# Design review: a nanobody against an Mce-related protein

The target was a cell entry (Mce) related family protein from Streptomycetaceae.

Target sequence: MNANPFNLRVIEEFRANGGAVGGEFAGTPLLLLTTRGARSGELRTTPLVYLPDADGRPHVFALNGGAPVAPAWYHNLRAHPESLRVELGGDAFPARAVEVTDPAEYEELWRRQTAAEPKFAAFRERAGRAIPVVRLERRG

Starting nanobody, numbered sequentially along the chain: QLQLVESGGGLVQAGGSMRLSCAASGTGYSGVDGWHRQAPGKQRELVAKIDDDGQYYDDSVKGRFTISRDNTKNTVYLQMNSLKVEDTAVYYCAAYNEILQEPSYWGQGTQVTVSS

A model of the two together, with the target as the first chain:
């Protein structure tokens, strides 16, 4: 089993506390995204910081901490878009991914994320690539 | 905070092999681990990256280098085979916190020198 033990502890706390995780995550909006591995085909659950829009729909940034490559969950999402599941608060639902492609909407989401978490501007610069912004919507 | 310590560098002949280790310690270890290198006069470049579902390699090392992780030891390895003089660089391990999307954490680096 190659699962990151830190992620496993966060997932356990998230689920036990209706989506709340303390410590360094206190006050941070988190969701759990389950994807099917692009390489393995196995389901993987990743806790992620999200930005809600005005309608409460969560957005996740494929930023990977400023790394020059996209995170695995984004590659998995692209490979198996039909296999997405989101846990948010105490709710769990199948999801579909909508990549934000409209330039005005994309930059507005970045503006809002950077206002909430100023370090995202530095991450964006360091990454040296276009960063996908993905809206996760309830399917069905 | 998270601390990263590289080891295993040194001098090796072209065609040889070497294994680098990166031990992670401290609170908050998480994310995807990677190896970067910086040759003299060049920018630091990503060499290899590992996450829960797979590995990614720069084209210049694909087929020769293998990244692996031992989560019981919080250690990431870079196995380097068929080494070339152009692999000469300071090698840095990095930790990414995918959850918080925080900045990369870097070790101090270990020198790898490949002689002809």
């Amino acid at each position: 089993m190659n699962a990151n033990p830190f992620n496993l502890r966060v997932i356990e706390e998230f689920r036990a506390n209706g989506g709340a995780v303390g410590g360094e995550f206190a006050g941070t909006p988190l969701l759990l995204l389950t994807t099917r591995g692009a390489r393995s085909g196995e389901l993987r659950t990743t806790p992620l910081v999200y930005l809600p829009d005005a309608d409460g729909r969560p957005h996740v940034f494929a930023l990977n901490g400023g790394a020059p490559v996209a995170p695995a969950w984004y590659h998995n999402l692209r490979a198996h878009p039909e296999s997405l599941r989101v846990e948010l608060g105490g709710d769990a639902f199948p999801a579909r991914a909508v990549e934000v492609t409209d330039p005005a909407e994309y930059e507005e989401l970045w503006r809002r994320q950077t206002a909430a978490e100023p370090k995202f501007a530095a991450f964006r610069e360091r990454a040296g690539r276009a960063i996908p912004v993905v809206r996760l919507e309830r399917r069905g | 905070q998270l601390q990263l310590v590289e080891s295993g560098g040194g001098l090796v002949q072209a065609g040889g092999s070497m294994r680098l280790s990166c031990a992670a310690s401290g609170t908050g270890y998480s994310g995807v681990d990677g190896w970067h290198r910086q040759a003299p006069g060049k920018q630091r470049e990503l060499v290899a990256k590992i996450d829960d579902d797979g590995q990614y390699y720069d084209d210049s090392v694909k087929g020769r280098f293998t990244i692996s992780r031992d989560n019981t030891k919080n250690t990431v390895y870079l196995q380097m085979n068929s080494l070339k003089v152009e692999d000469t660089a300071v090698y840095y391990c990095a930790a990414y916190n995918e959850i918080l999307q925080e900045p990369s954490y870097w070790g101090q680096g270990t020198q790898v020198t490949v002689s002809s």

All structures and effects on binding described here were computed, not measured, and may be mistaken.

## Round 1: Asp53 to Thr

Editing Asp53 to Thr in the binder's CDR2 decreased predicted affinity. The aspartate had rested against target Gly37 and hydrogen-bonded to Ser40 and the backbone of Ala38 and Arg39. The variant could not be placed reliably on the target, so its contacts were unknown. A neutral, branched threonine may have been a poor substitute for a carboxylate in this target loop. The starting design remained the template.

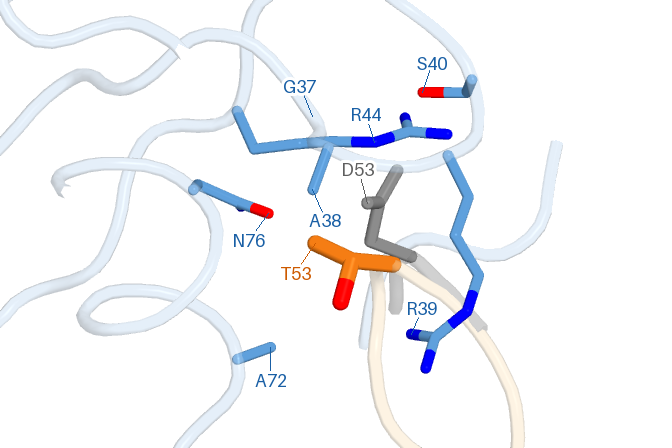
Asp53 to Thr, with the variant overlaid on the earlier pose, showing the old side chain in gray, the new one in orange and target residues, including Gly37 to Ser40, in blue. Here and below, any dashes link polar atoms that lie close in one sampled model; some don't hold up in repeat predictions, and the text doesn't count them.

## Round 2: Pro103 to Val

The predicted effect of Pro103 to Val, in CDR3, was positive. The proline had lain against target Phe123, whereas the valine kept no consistent contact with the target, so the contacts did not explain the gain. Removing proline's backbone constraint may have let the loop settle more favorably. Val103 was carried forward in the new template.

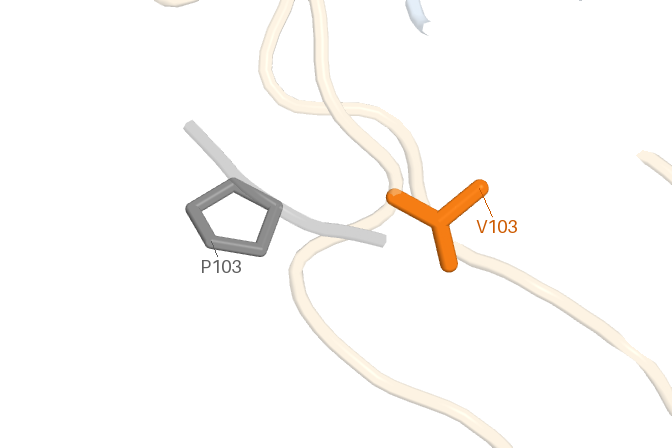
Pro103 to Val, with the old binder overlaid on the new pose and no target residue near enough to draw.

## Round 3: Asp53 to Glu

With Asp53 to Glu, the modelled interface improved. In the template, the aspartate had engaged the target loop from Gly37 to Ser40 and also formed a salt bridge with Arg44. Glutamate kept that bridge, the Gly37 contact and the hydrogen bonds to Arg39 and Ser40. It gave up the bond to Ala38, but reached target Ala72 and bonded to Arg39 through its own backbone. The extra methylene probably let the same charge fit the site better. Glu53 joined the template.

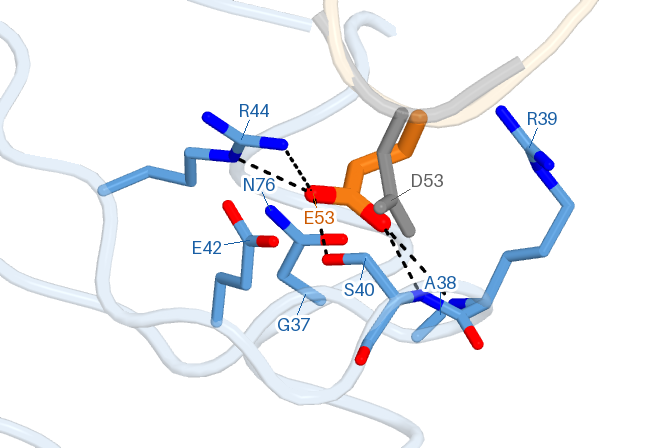
Asp53 to Glu, shown with target Gly37 to Ser40, Glu42, Arg44 and Asn76.

## Round 4: Glu53 to Asn

The Glu53 to Asn variant was predicted to bind more weakly. Asparagine retained the bond from its backbone to target Arg39, but lost the Arg44 salt bridge and the other contacts with that loop, hydrogen-bonding instead to Asn76 and the backbone of Ala72. Elsewhere, binder Ile99 gained contact with target Asn7. Both neutral replacements at position 53 had now fallen short of an acid, suggesting that the charge mattered. The template kept Glu53.

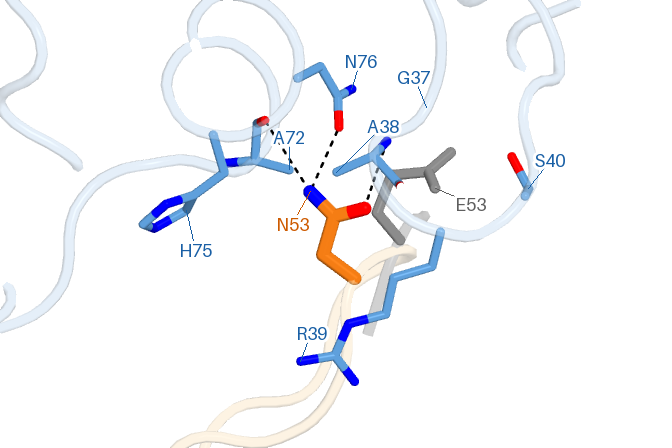
Glu53 to Asn, shown with target Gly37 to Ser40, Ala72, His75 and Asn76.

## Round 5: Gln101 to Tyr

Predicted affinity decreased sharply with Gln101 to Tyr in CDR3. Glutamine had hydrogen-bonded to the backbone of target Phe61, Leu63 and Asn64, while its own backbone paired with that of Gly65. Tyrosine lost these bonds and sat among the hydrophobic side chains of Val49, Leu63, Phe120 and Phe123.

Other contacts shifted too: binder Tyr56 moved from target Pro68 and Val69 to His75, binder Leu46 picked up Val69, and binder Glu98 left target Thr46. An amide can both donate and accept hydrogen bonds, and aromatic packing apparently could not replace that fit to the target's backbone. Gln101 stayed.

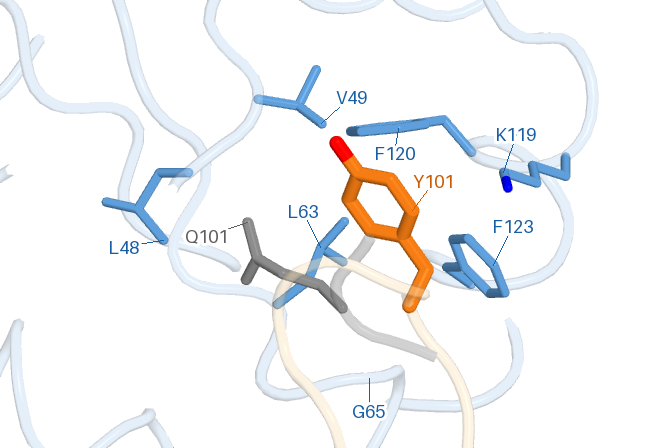
Gln101 to Tyr among target residues including Val49, Leu63, Gly65, Phe120 and Phe123.

## Round 6: Ile99 to Leu

Ile99 to Leu, also in CDR3, had a negative predicted effect. Isoleucine had occupied a hydrophobic patch formed by target Phe6, Val10, Phe25, Pro47 and Leu48, with a main-chain hydrogen bond to the backbone of Val49. Leucine touched the same residues, plus Leu30 and Val49, but lacked the hydrogen bond. Isoleucine's beta branching favors an extended backbone and may have supported that pairing. The edit was dropped.

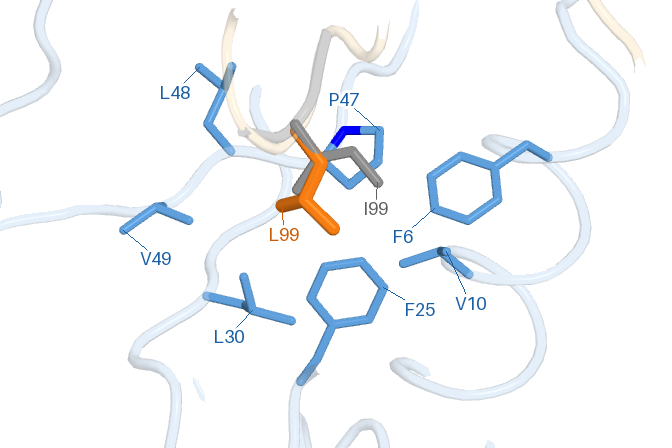
Ile99 to Leu, shown with target Phe6, Val10, Phe25, Leu30 and Pro47 to Val49.

## Round 7: Leu100 to Arg

After Leu100 to Arg in CDR3, the nanobody was predicted to bind more tightly. Leucine had contacted only target Phe25. Arginine preserved that contact and added salt bridges to Glu24 and Glu117, along with a hydrogen bond to the Glu24 backbone. Nearby, binder Ile99 gained contact with target Asn7, and binder Gln101 lost its packing against target Leu63.

Arginine seemed suited to both features of this site, offering an aliphatic stem for the aromatic ring and a positive tip for the acids. Arg100 became part of the template.

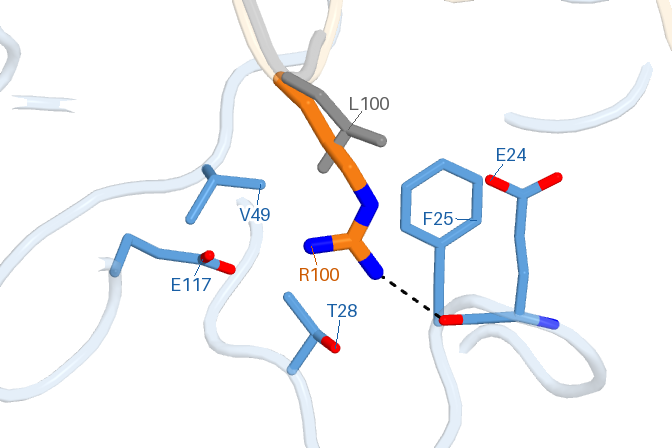
Leu100 to Arg, shown with target Glu24, Phe25, Thr28, Val49 and Glu117.

## Round 8: Asn97 to Arg

The modelled interface deteriorated with Asn97 to Arg in CDR3. Asparagine had only grazed target Glu24, while arginine formed a salt bridge with it and leaned on Phe6. Binder Ile99 lost its contact with target Asn7. The added contacts did not account for the decline, though one possibility was that a second arginine competed with binder Arg100 for Glu24. Asn97 was retained.

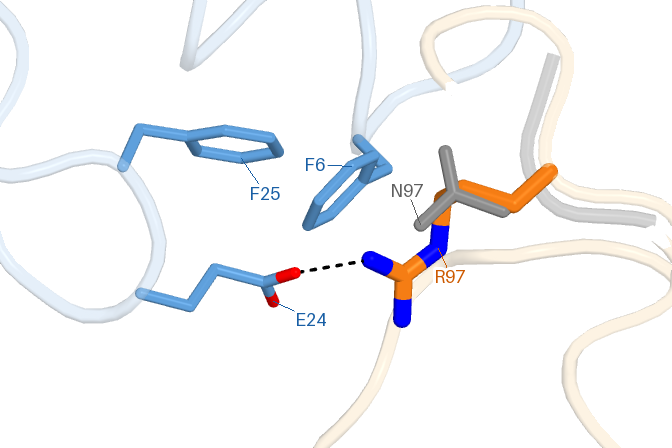
Asn97 to Arg beside target Phe6, Glu24 and Phe25.

## Round 9: Glu102 to Asp

Shortening Glu102 to Asp in CDR3 left predicted affinity about the same. Both acids lay against target Lys119 and Phe123 and formed a salt bridge with the lysine. Binder Tyr96 also gained contact with target Gly65. This site appeared to accept either length of acidic side chain, and the template kept Glu102.

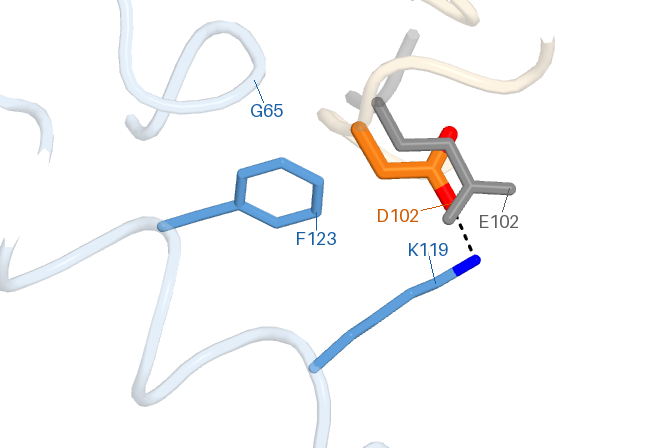
Glu102 to Asp, shown with target Gly65, Lys119 and Phe123.

## Round 10: Arg100 to Trp

For Arg100 to Trp, the predicted effect was negative. Tryptophan spread over target Phe25, Thr28 and Val49 and hydrogen-bonded to Glu24, but arginine's salt bridges to Glu24 and Glu117 were gone. Broader packing seemed to be worth less here than complementary charge, and Arg100 stayed.

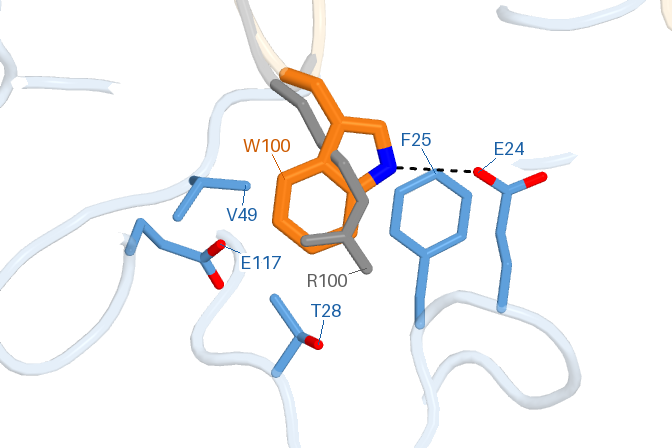
Arg100 to Trp, shown with target Glu24, Phe25, Thr28, Val49 and Glu117.

## Round 11: Tyr96 to Phe

Tyr96 to Phe in CDR3 had a roughly neutral predicted effect. Tyrosine had made only marginal contact with target Asn64, whereas phenylalanine settled against Asn64 and Gly65. In CDR1, Tyr29 gained a hydrogen bond to target Glu24, and Ser30 touched and bonded to target Asn4. Framework Leu46 lost contact with target Pro68. These shifts brought no net benefit, although the hydroxyl appeared dispensable. The template was unchanged.

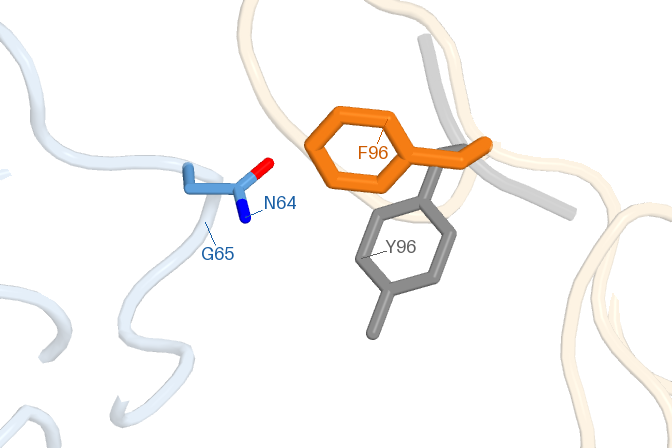
Tyr96 to Phe beside target Asn64 and Gly65.

## Round 12: Lys49 to Asn

With Lys49 to Asn in CDR2, the binder was predicted to bind far more weakly. Lysine had merely brushed target Asn64, and asparagine had no persistent target contact. So small a difference did not explain so large a loss. The lysine may have supported the shape of the binding loops or contributed through longer-range electrostatics. Lys49 was kept.

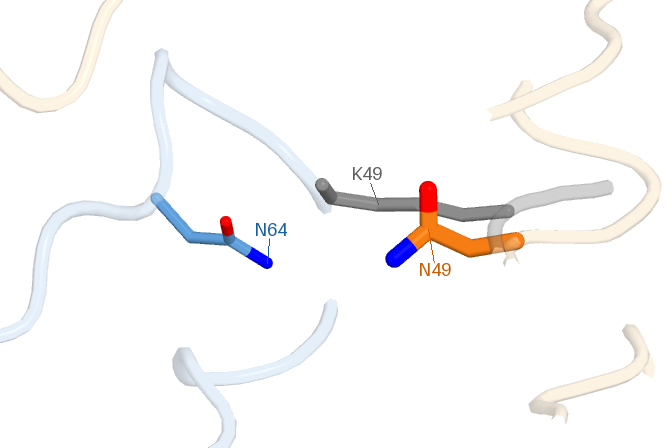
Lys49 to Asn, shown with target Asn64.

## Round 13: Tyr29 to Arg

Predicted affinity was essentially unchanged by Tyr29 to Arg in CDR1. Each side chain only skimmed target Asn4 and Phe6, and the new charge found no salt-bridge partner. Binder Lys49 and Tyr96 gained contacts with target Ala67 and Gly65, respectively, without evident benefit. Tyr29 remained in the template.

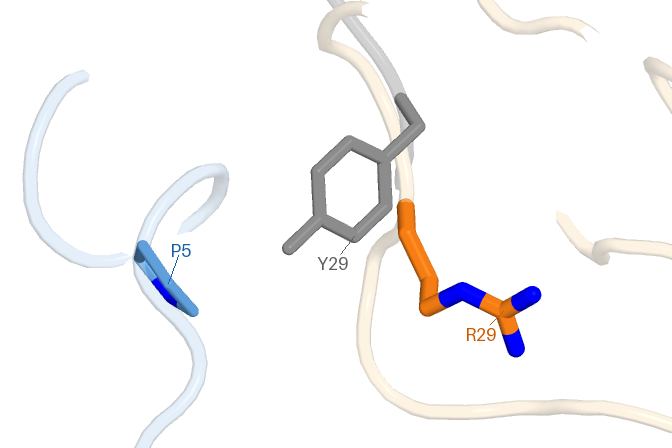
Tyr29 to Arg, shown with target Pro5.

## Round 14: Gly28 to Gln

Gly28 to Gln in CDR1 caused the modelled interface to deteriorate. Both residues made only glancing contact with target Phe6, leaving no clear cause among the contacts. Glycine can adopt backbone angles that other residues disfavor, and the loop may have relied on that freedom. The edit was not carried forward.

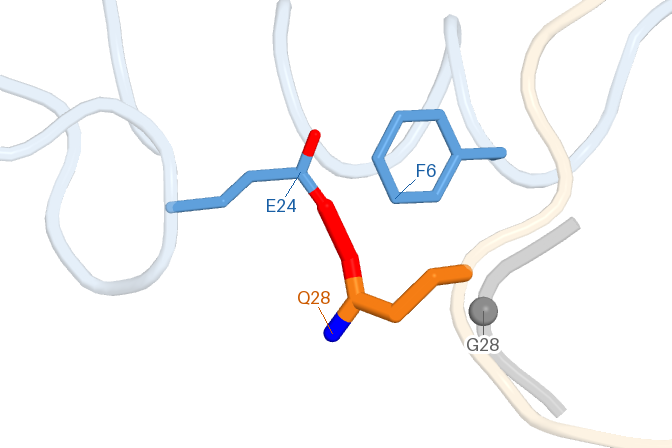
Gly28 to Gln near target Phe6 and Glu24.

## Round 15: Arg100 to Gly

The predicted effect of Arg100 to Gly was strongly negative. Glycine had no side chain to replace arginine's salt bridges with target Glu24 and Glu117 or its contact with Phe25. No dependable bound arrangement emerged, so new contacts could not be assigned. Losing both charge and packing could explain why this edit cost more than tryptophan, which had preserved packing. The template kept Arg100.

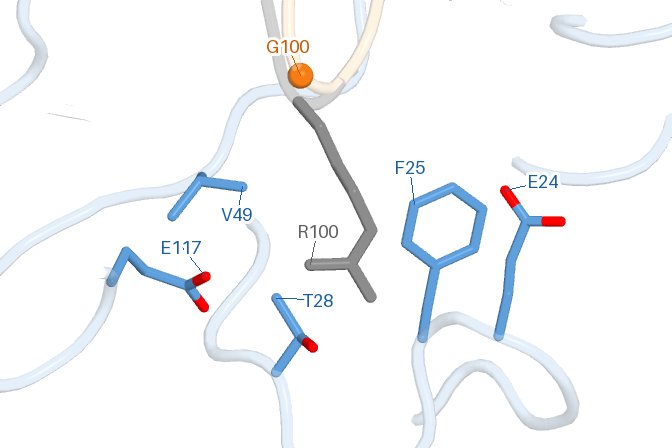
Arg100 to Gly, shown with target Glu24, Phe25, Thr28, Val49 and Glu117.

## Round 16: Gly31 to Tyr

Predicted affinity increased with Gly31 to Tyr in CDR1. Glycine had scarcely reached target Asn4, whereas tyrosine rested against it. Binder Tyr29 also gained contacts with target Glu24 and Phe25. The benefit may therefore have come from the new ring, from a repositioned CDR1, or from both. Tyr31 was adopted.

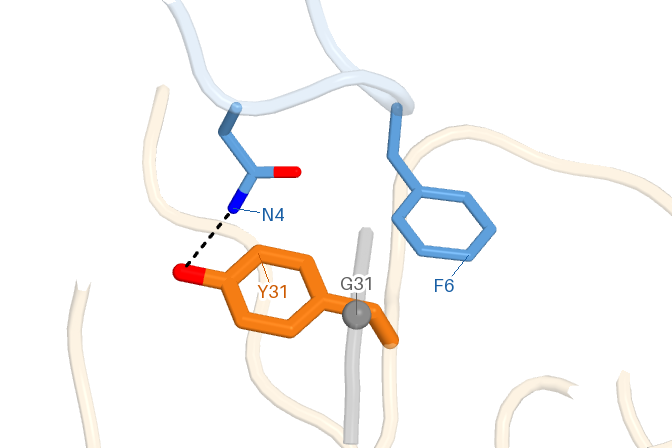
Gly31 to Tyr beside target Asn4 and Phe6.

## The final design: Gly31 to Tyr, Asp53 to Glu, Leu100 to Arg and Pro103 to Val

The template after round 16 was the best design overall. It was predicted to bind far more tightly than the starting nanobody, and its interface was modelled with confidence.

Final sequence: QLQLVESGGGLVQAGGSMRLSCAASGTGYSYVDGWHRQAPGKQRELVAKIDDEGQYYDDSVKGRFTISRDNTKNTVYLQMNSLKVEDTAVYYCAAYNEIRQEVSYWGQGTQVTVSS

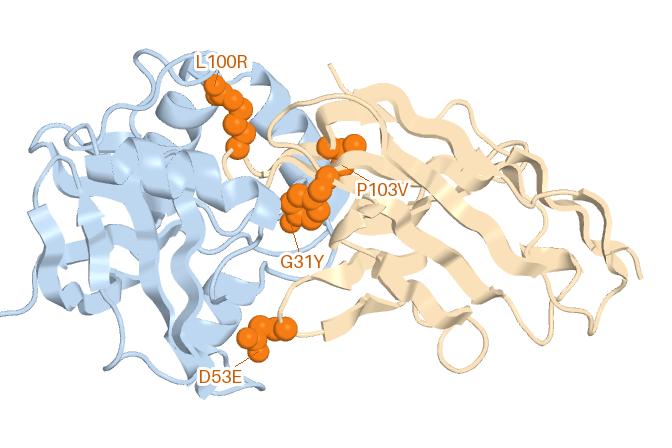
The whole final complex, with the target in pale blue, the binder in pale orange and the side chains that differ from the start as orange spheres.

## What this target wants from a binder

The predictions favored an interface centered on CDR3. Binder position 99 suited isoleucine, which met the hydrophobic patch around target Val10, Phe25 and Leu48 while pairing with the Val49 backbone. Position 100 favored a long, positive arginine between target Glu24 and Glu117. Position 101 favored glutamine, bonded to the backbone of target Phe61, Leu63 and Asn64, and position 102 accepted either acid opposite target Lys119. Valine was preferred to proline at 103 despite making no steady contact.

Outside CDR3, the models favored an acid at binder position 53, preferably glutamate, facing target Arg44 and the Gly37 to Ser40 loop. They also favored tyrosine over glycine at 31, against target Asn4. Binder Leu46 and Tyr56 contributed packing around target Pro68 but were never edited, while positions 29 and 96 each tolerated the one alternative tried.

The predictions argued against neutralizing binder position 53 or 100, adding another arginine at 97, or trading backbone hydrogen bonds for hydrophobic contact at 99 or 101. They also favored preserving binder Gly28 and especially Lys49, where the edits lowered predicted affinity even though the original residues had made little contact with the target.